Interviewer: What is the target, and where does the binder sit?

Designer: It is a YlxP-like protein from Bacillota. A 67-residue helical minibinder lies against a largely nonpolar face of its strands and the neighbouring loops. All structures and binding effects here are computed, not measured.

Interviewer: The target sequence is: MIIGCGRITLYLADGHSLKDKRRVLQSIISRMRSKFNVAVAEIADQDLWQKITLGIAVIGGNSAHAGSQLQAIIDWLEAEPRLRVGEVETEIL

The starting binder, our first lead, is: MSREIRRLLRDLEALVPYSLPAWAARYAILKNPPDDEEEIARLMRRVIRRATRRHRRRFGRILRAVQ

Predicted starting complex, target first:
């Protein structure tokens, strides 16, 4: 069993409140879980409205598969017009 | 499940609020537990060691137990 994890910083492209952030974040998390076999949670910056820090985890049969899943999730996030992807840190465990 | 595995899970659980690797490992083990208990134990020890090095002041007892 190979575990990939990632810490992804996101910035809300348009929004003015924690309520706006929460609405967009809930949509993104729900769609991510529907599209990928992933664990996802907001792990920091819960009190900031423009900044989101997500933690993600995937399971692969090998390091290449786990890495490919992480990259697919990152690419999917980069395609989201409501967000800008900032720092990305990944680790294979 | 052996007593060692249960203890390691407890130690891992204590690290989850502070360590992304610990959070990820707990999720993976609970969702798809490996058949090989030695594989589980090795993974947990590695992750616990990694996580407790960052938070040595709070988790020093755990770190000593897995080294």
């Amino acid at each position: 069993m190979i575990i990939g994890c990632g810490r992804i910083t996101l910035y809300l492209a348009d929004g003015h409140s924690l309520k706006d952030k929460r609405r967009v974040l809930q949509s993104i998390i729900s769609r991510m879980r529907s599209k990928f076999n992933v664990a996802v949670a907001e792990i920091a910056d819960q009190d900031l409205w423009q900044k989101i820090t997500l933690g993600i985890a995937v399971i692969g049969g090998n390091s290449a598969h786990a890495g490919s899943q992480l990259q697919a999730i990152i690419d999917w996030l980069e395609a989201e017009p409501r967000l800008r992807v900032g720092e990305v840190e990944t680790e294979i465990l | 499940m052996s007593r060692e595995i249960r203890r390691l899970l407890r130690d891992l659980e204590a690290l989850v609020p502070y360590s992304l690797p610990a959070w990820a490992a707990r999720y993976a083990i609970l969702k798809n537990p490996p058949d090989d208990e030695e594989e589980i134990a090795r993974l947990m020890r590695r992750v616990i060691r990694r996580a407790t090095r960052r938070h040595r002041r709070r988790f020093g007892r755990i770190l000593r137990a897995v080294q």

What is the verdict on the binder substitutions I29→R + R50→S?

Designer: Strongly detrimental, by prediction. Binder I29 only grazes target M1, while R50 forms a salt bridge with target E91. Serine cannot replace that charge pair, but the variant has no reliable bound model, and neither substitution can be blamed alone.

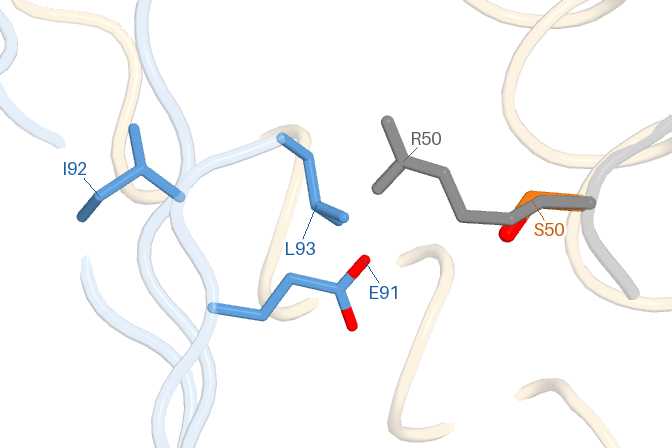
R50→S, overlaid on the starting pose near target E91 and L93, with the old side chain gray, the new one orange and target residues blue. Only one of the repeated predictions is pictured each time, with dashes for its possible hydrogen bonds; the text goes by what most predictions agree on, which may be fewer bonds.

Interviewer: Would you expect W23→H to bind less well than the current lead?

Designer: Yes, weaker binding is expected. The tryptophan, on helix 2, covers target A39, V40, G55, I56 and A57. Histidine yields no dependable placement; it is probably too small and polar for that patch.

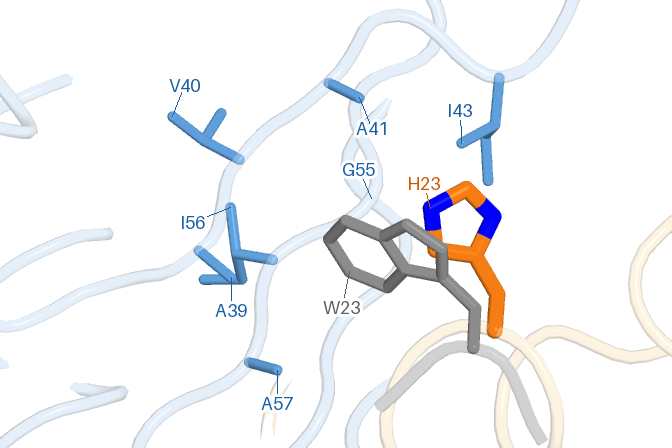
W23→H beside target A39, V40 and G55 to A57.

Interviewer: What does Y27→A do to binding?

Designer: Predicted binding strengthens, and this becomes the current lead. Tyrosine rests on target A39, A57 and I59, whereas alanine just brushes A39. Binder W23 trades target A39 and A57 for I43, binder A24 and K31 settle against target C5 and N37 respectively, and binder L20 leaves target G55. Removing the ring may let the helix seat better.

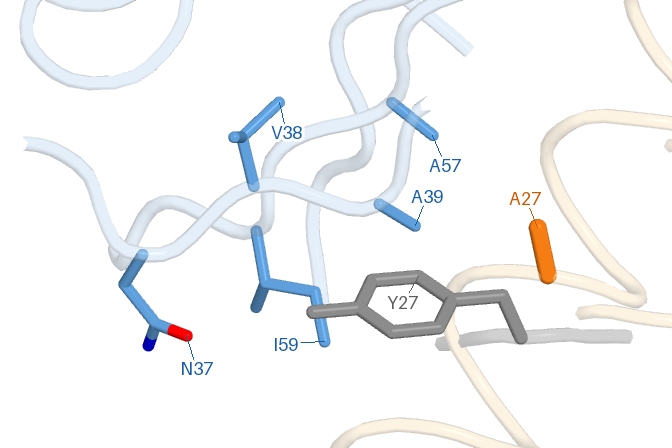
Y27→A facing target A39, A57 and I59.

Interviewer: Your verdict on P21→Y + A28→M?

Designer: Detrimental in the model. Tyrosine adds target C5 and E91 to proline's contact with L93, and methionine adds target A57 and V58 to alanine's I3 and I59. Binder E39, however, stops packing against target M1. The added bulk may disturb the fit despite touching more.

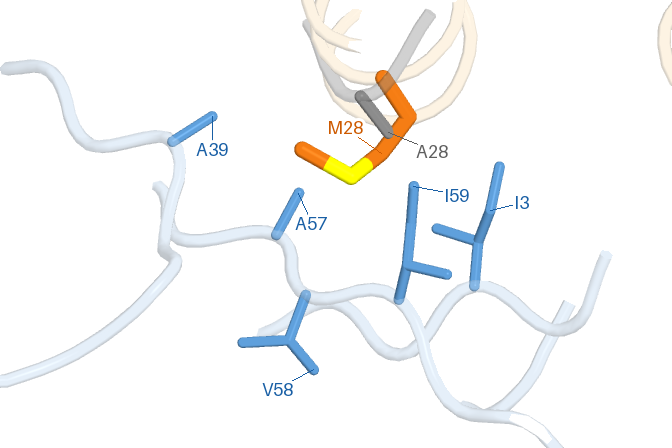
A28→M among target I3, A57, V58 and I59.

Interviewer: Should A24→L bind less well than the current lead?

Designer: Yes, far weaker binding is predicted. Alanine sits against target C5, and with leucine no convincing complex emerges. The space seems too tight for its branched side chain.

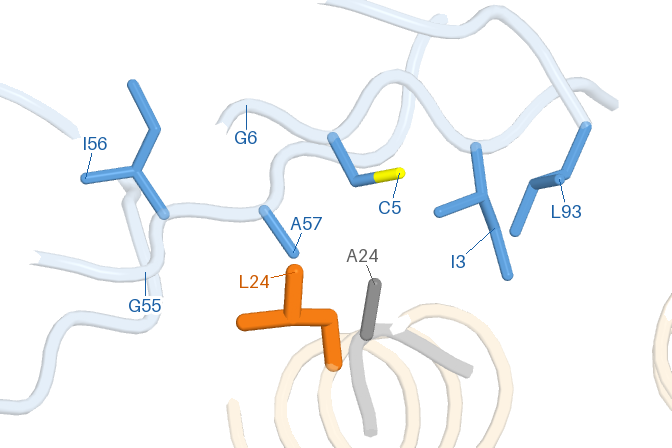
A24→L near target C5, G6 and A57.

Interviewer: What follows from K31→L + R50→K?

Designer: Essentially no change in predicted binding, so the current lead stays. Leucine lies on target N37, V38 and A39 just as lysine does, suggesting that position 31 works through its hydrocarbon portion. Binder K50 preserves the salt bridge to target E91.

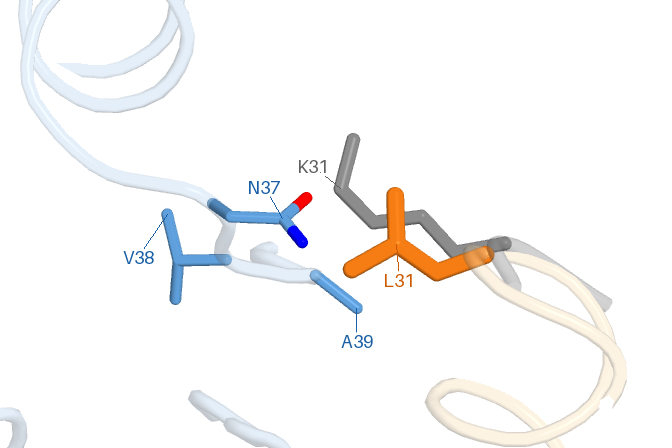
K31→L against target N37, V38 and A39.

Interviewer: And the verdict on A28→S?

Designer: Neutral by prediction, and not kept. Serine is close to alanine in size and touches the same target residues, I3 and I59.

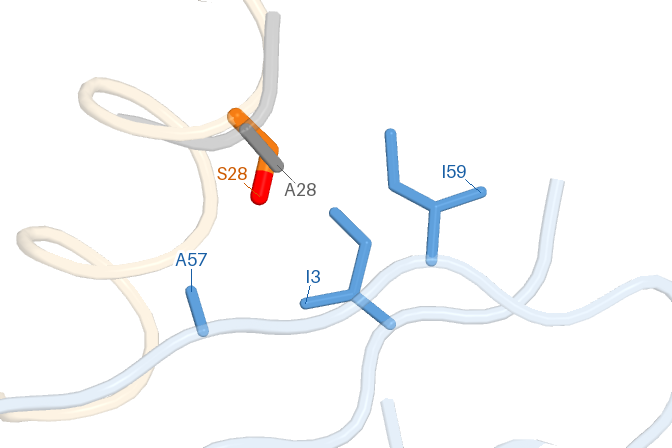
A28→S beside target I3 and I59.

Interviewer: Would you anticipate weaker binding from P21→V + A24→Q?

Designer: Yes, that is the prediction. Valine retains proline's contact with target L93. Glutamine keeps target C5, reaches A57 and hydrogen-bonds to the backbone of G6 and I56. But binder L20 slips from target C5 and G6 toward I43, which binder W23 loses. The new bonds may not repay that displacement, though the two substitutions cannot be separated.

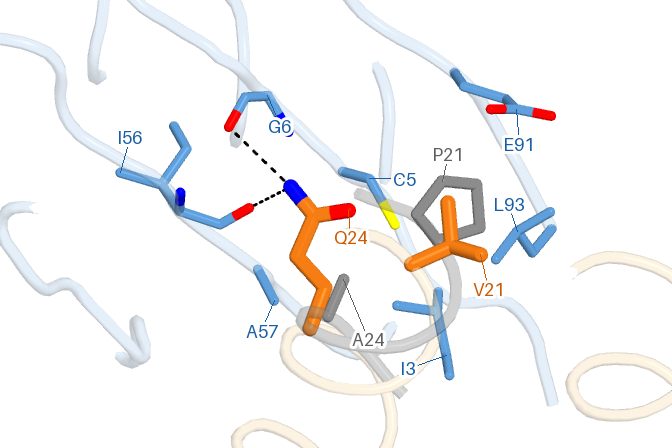
P21→V + A24→Q with target C5, G6, I56, A57 and L93.

Interviewer: What consequence does A25→L + I40→A have?

Designer: Modelled binding becomes much stronger, and both join the current lead. Leucine turns a glancing contact with target I3 into real packing. Position 40, on helix 3, goes from no lasting contact to grazing target M1, while binder P34 and L43 give up packing on target M1 and I3 respectively. Nonpolar cover of I3 by leucine plausibly helps, but the credit belongs to the pair.

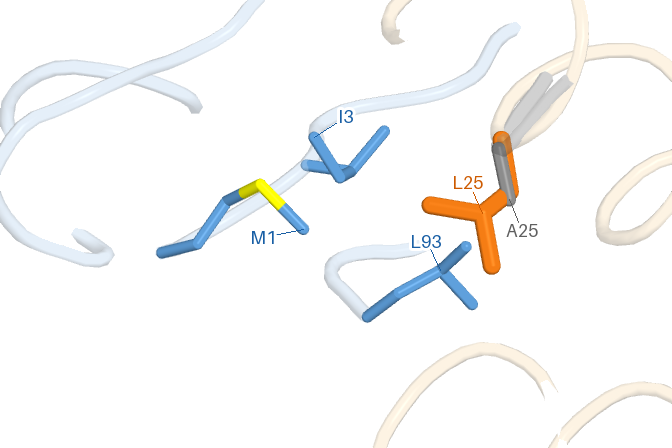
A25→L near target M1, I3 and L93.

Interviewer: How do you judge N32→V + E39→H?

Designer: Detrimental, as computed. Valine rests on target I59, which asparagine only skims. Histidine keeps glutamate's hydrogen bond to the target M1 backbone but not its packing there. Binder L25 also loses target I3, and binder K31 loses target A39, which may outweigh the gain.

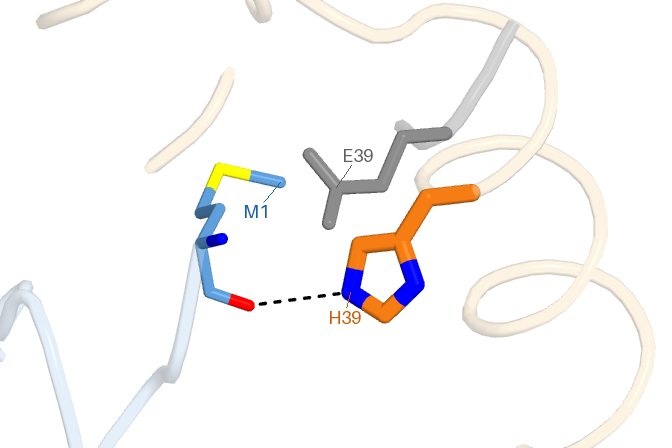
E39→H beside target M1.

Interviewer: Would N32→Q + T52→A be expected to bind less well?

Designer: No, better binding is expected, and both enter the current lead. The longer glutamine reaches from its loop to lie against target I59, where asparagine hardly touches. Position 52 makes no lasting target contact either way. Alanine might favor the helix, so glutamine cannot take sole credit.

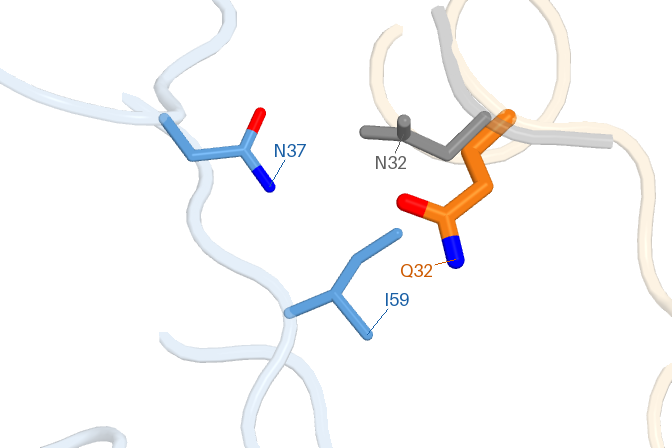
N32→Q near target N37 and I59.

Interviewer: How does L20→E affect binding?

Designer: It weakens in the prediction. Leucine spans target C5, G6 and R7; glutamate keeps only R7, with which it forms a salt bridge. That charge pair apparently fails to replace the nonpolar cover.

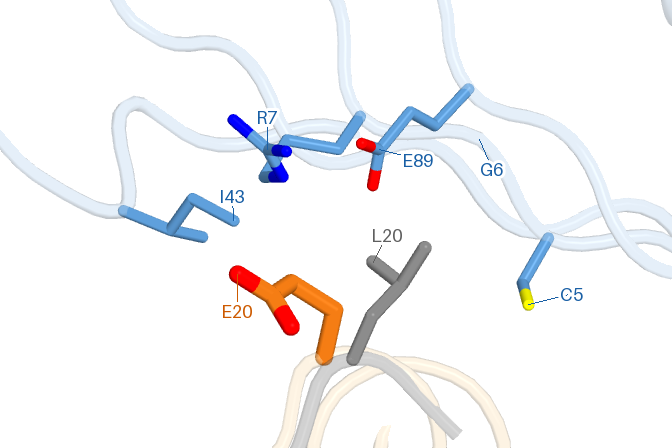
L20→E beside target C5, G6 and R7.

Interviewer: The verdict on P34→I?

Designer: Predicted to be detrimental. Isoleucine presses on target M1, which proline now only brushes, but packing is lost between binder E39 and target M1, and between binder L43 and target L93. Proline's rigidity may help this loop position helix 3.

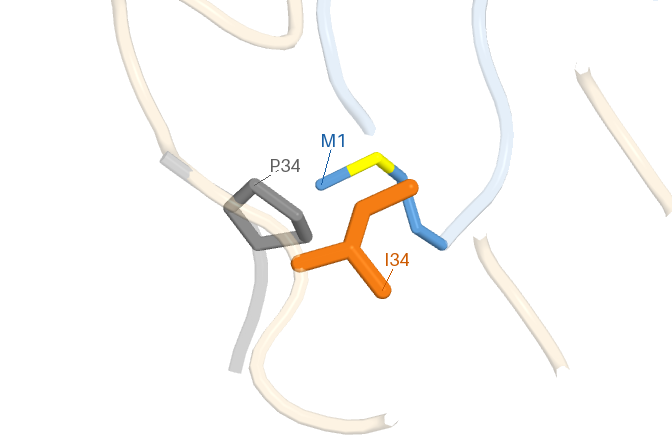
P34→I next to target M1.

Interviewer: Would you expect P21→E + E39→R to fall below the current lead?

Designer: Yes, weaker binding is anticipated. Glutamate retains the contact with target L93 but brings its negative charge against target E91. Arginine loses the backbone hydrogen bond to target M1 and scarcely touches it. Either change could be responsible.

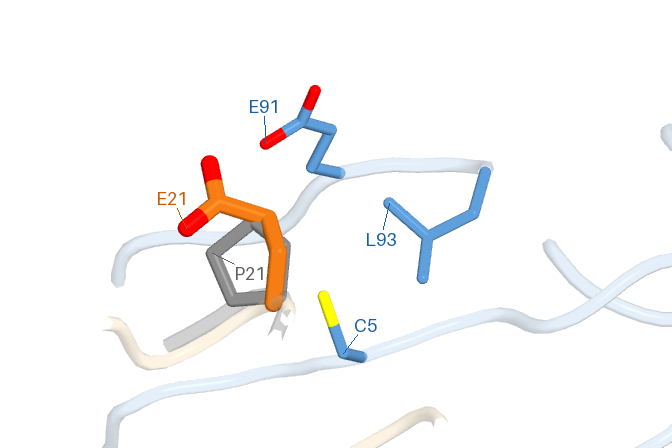
P21→E near target E91 and L93.

Interviewer: What is the effect of E39→Q + V47→Y?

Designer: Predicted binding is about the same, so neither is kept. Glutamine preserves the hydrogen bond and packing at target M1, suggesting the charge is dispensable. Tyrosine leans on target L93, which valine only grazes. Binder L25 also gains L93 while binder L43 loses it, perhaps an even exchange.

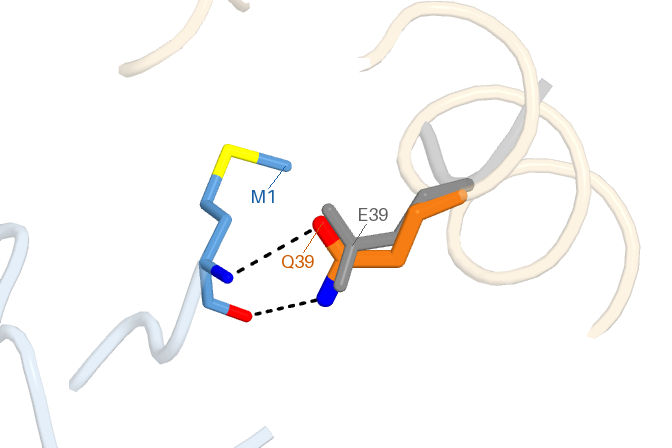
E39→Q beside target M1.

Interviewer: What is the verdict on A24→L in the current lead as it now stands?

Designer: Severely detrimental again, by prediction. Alanine still nestles against target C5, and leucine leaves no trustworthy binding mode. The intervening substitutions seem to have made no room.

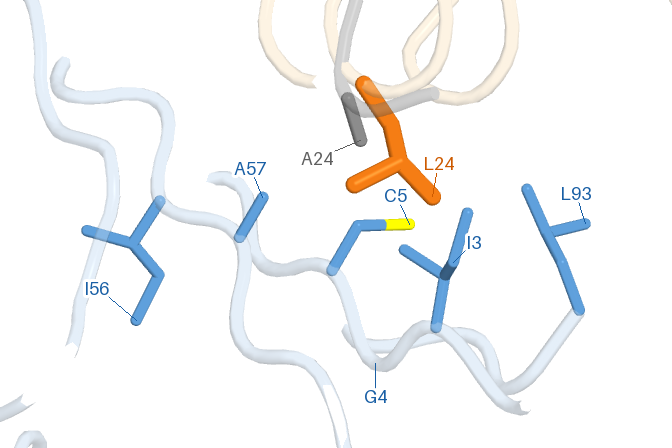
A24→L among target I3, C5, I56 and A57.

Interviewer: Would you anticipate weaker binding with A24→M?

Designer: Yes, much weaker binding is predicted. Alanine's fit against target C5 gives way to no credible complex, although methionine is unbranched and flexible. Size is the likely obstacle. The similarly sized glutamine does find a pose, perhaps through its hydrogen bonds, yet its variant also ranks lower.

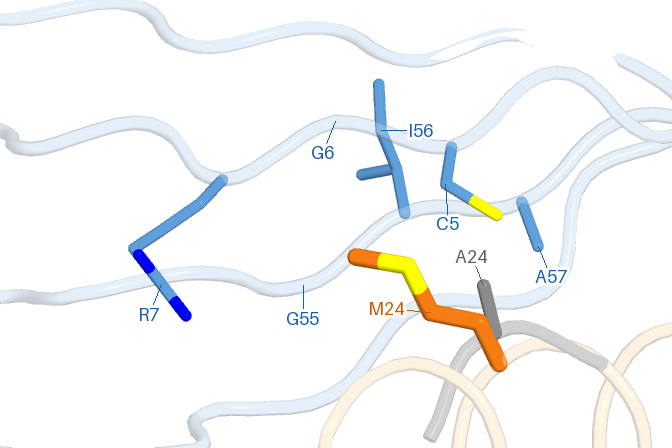
A24→M near target C5, G6, I56 and A57.

Interviewer: Which design ranks best overall?

Designer: The one carrying A25→L + Y27→A + N32→Q + I40→A + T52→A. It is predicted to bind far better than the start, with a confidently modelled interface.

Its sequence is: MSREIRRLLRDLEALVPYSLPAWALRAAILKQPPDDEEEAARLMRRVIRRAARRHRRRFGRILRAVQ

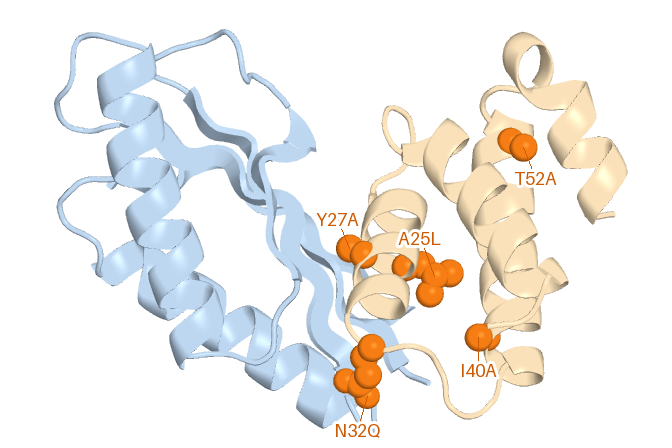
The final complex, with the target pale blue, the binder pale orange and side chains that differ from the start as orange spheres.

Interviewer: So what does this target want from a binder?

Designer: The predictions favor helix 2 lying snugly across the strands, with large and small side chains in particular places. Binder L20 gives nonpolar cover to target C5, G6 and R7, and binder W23 spreads a large aromatic ring over target V40, A41, I43, G55 and I56. Small residues suit positions 24, 27 and 28: alanine at each, with serine tolerated at 28. Proline suits 21, against target L93, and the loop at 34. Binder L25 near target I3 is favored together with A40, and binder Q32 on target I59 together with A52.

Around that core, position 31 accepts lysine or leucine over target N37 to A39. Position 39 takes glutamate or glutamine to bond with the target M1 backbone, and position 50 takes arginine or lysine opposite target E91.

The predictions disfavor bulk at 24 above all. They also argue against histidine at 23, tyrosine at 27, trading leucine's packing at 20 for a salt bridge and, more tentatively, a negative charge beside target E91.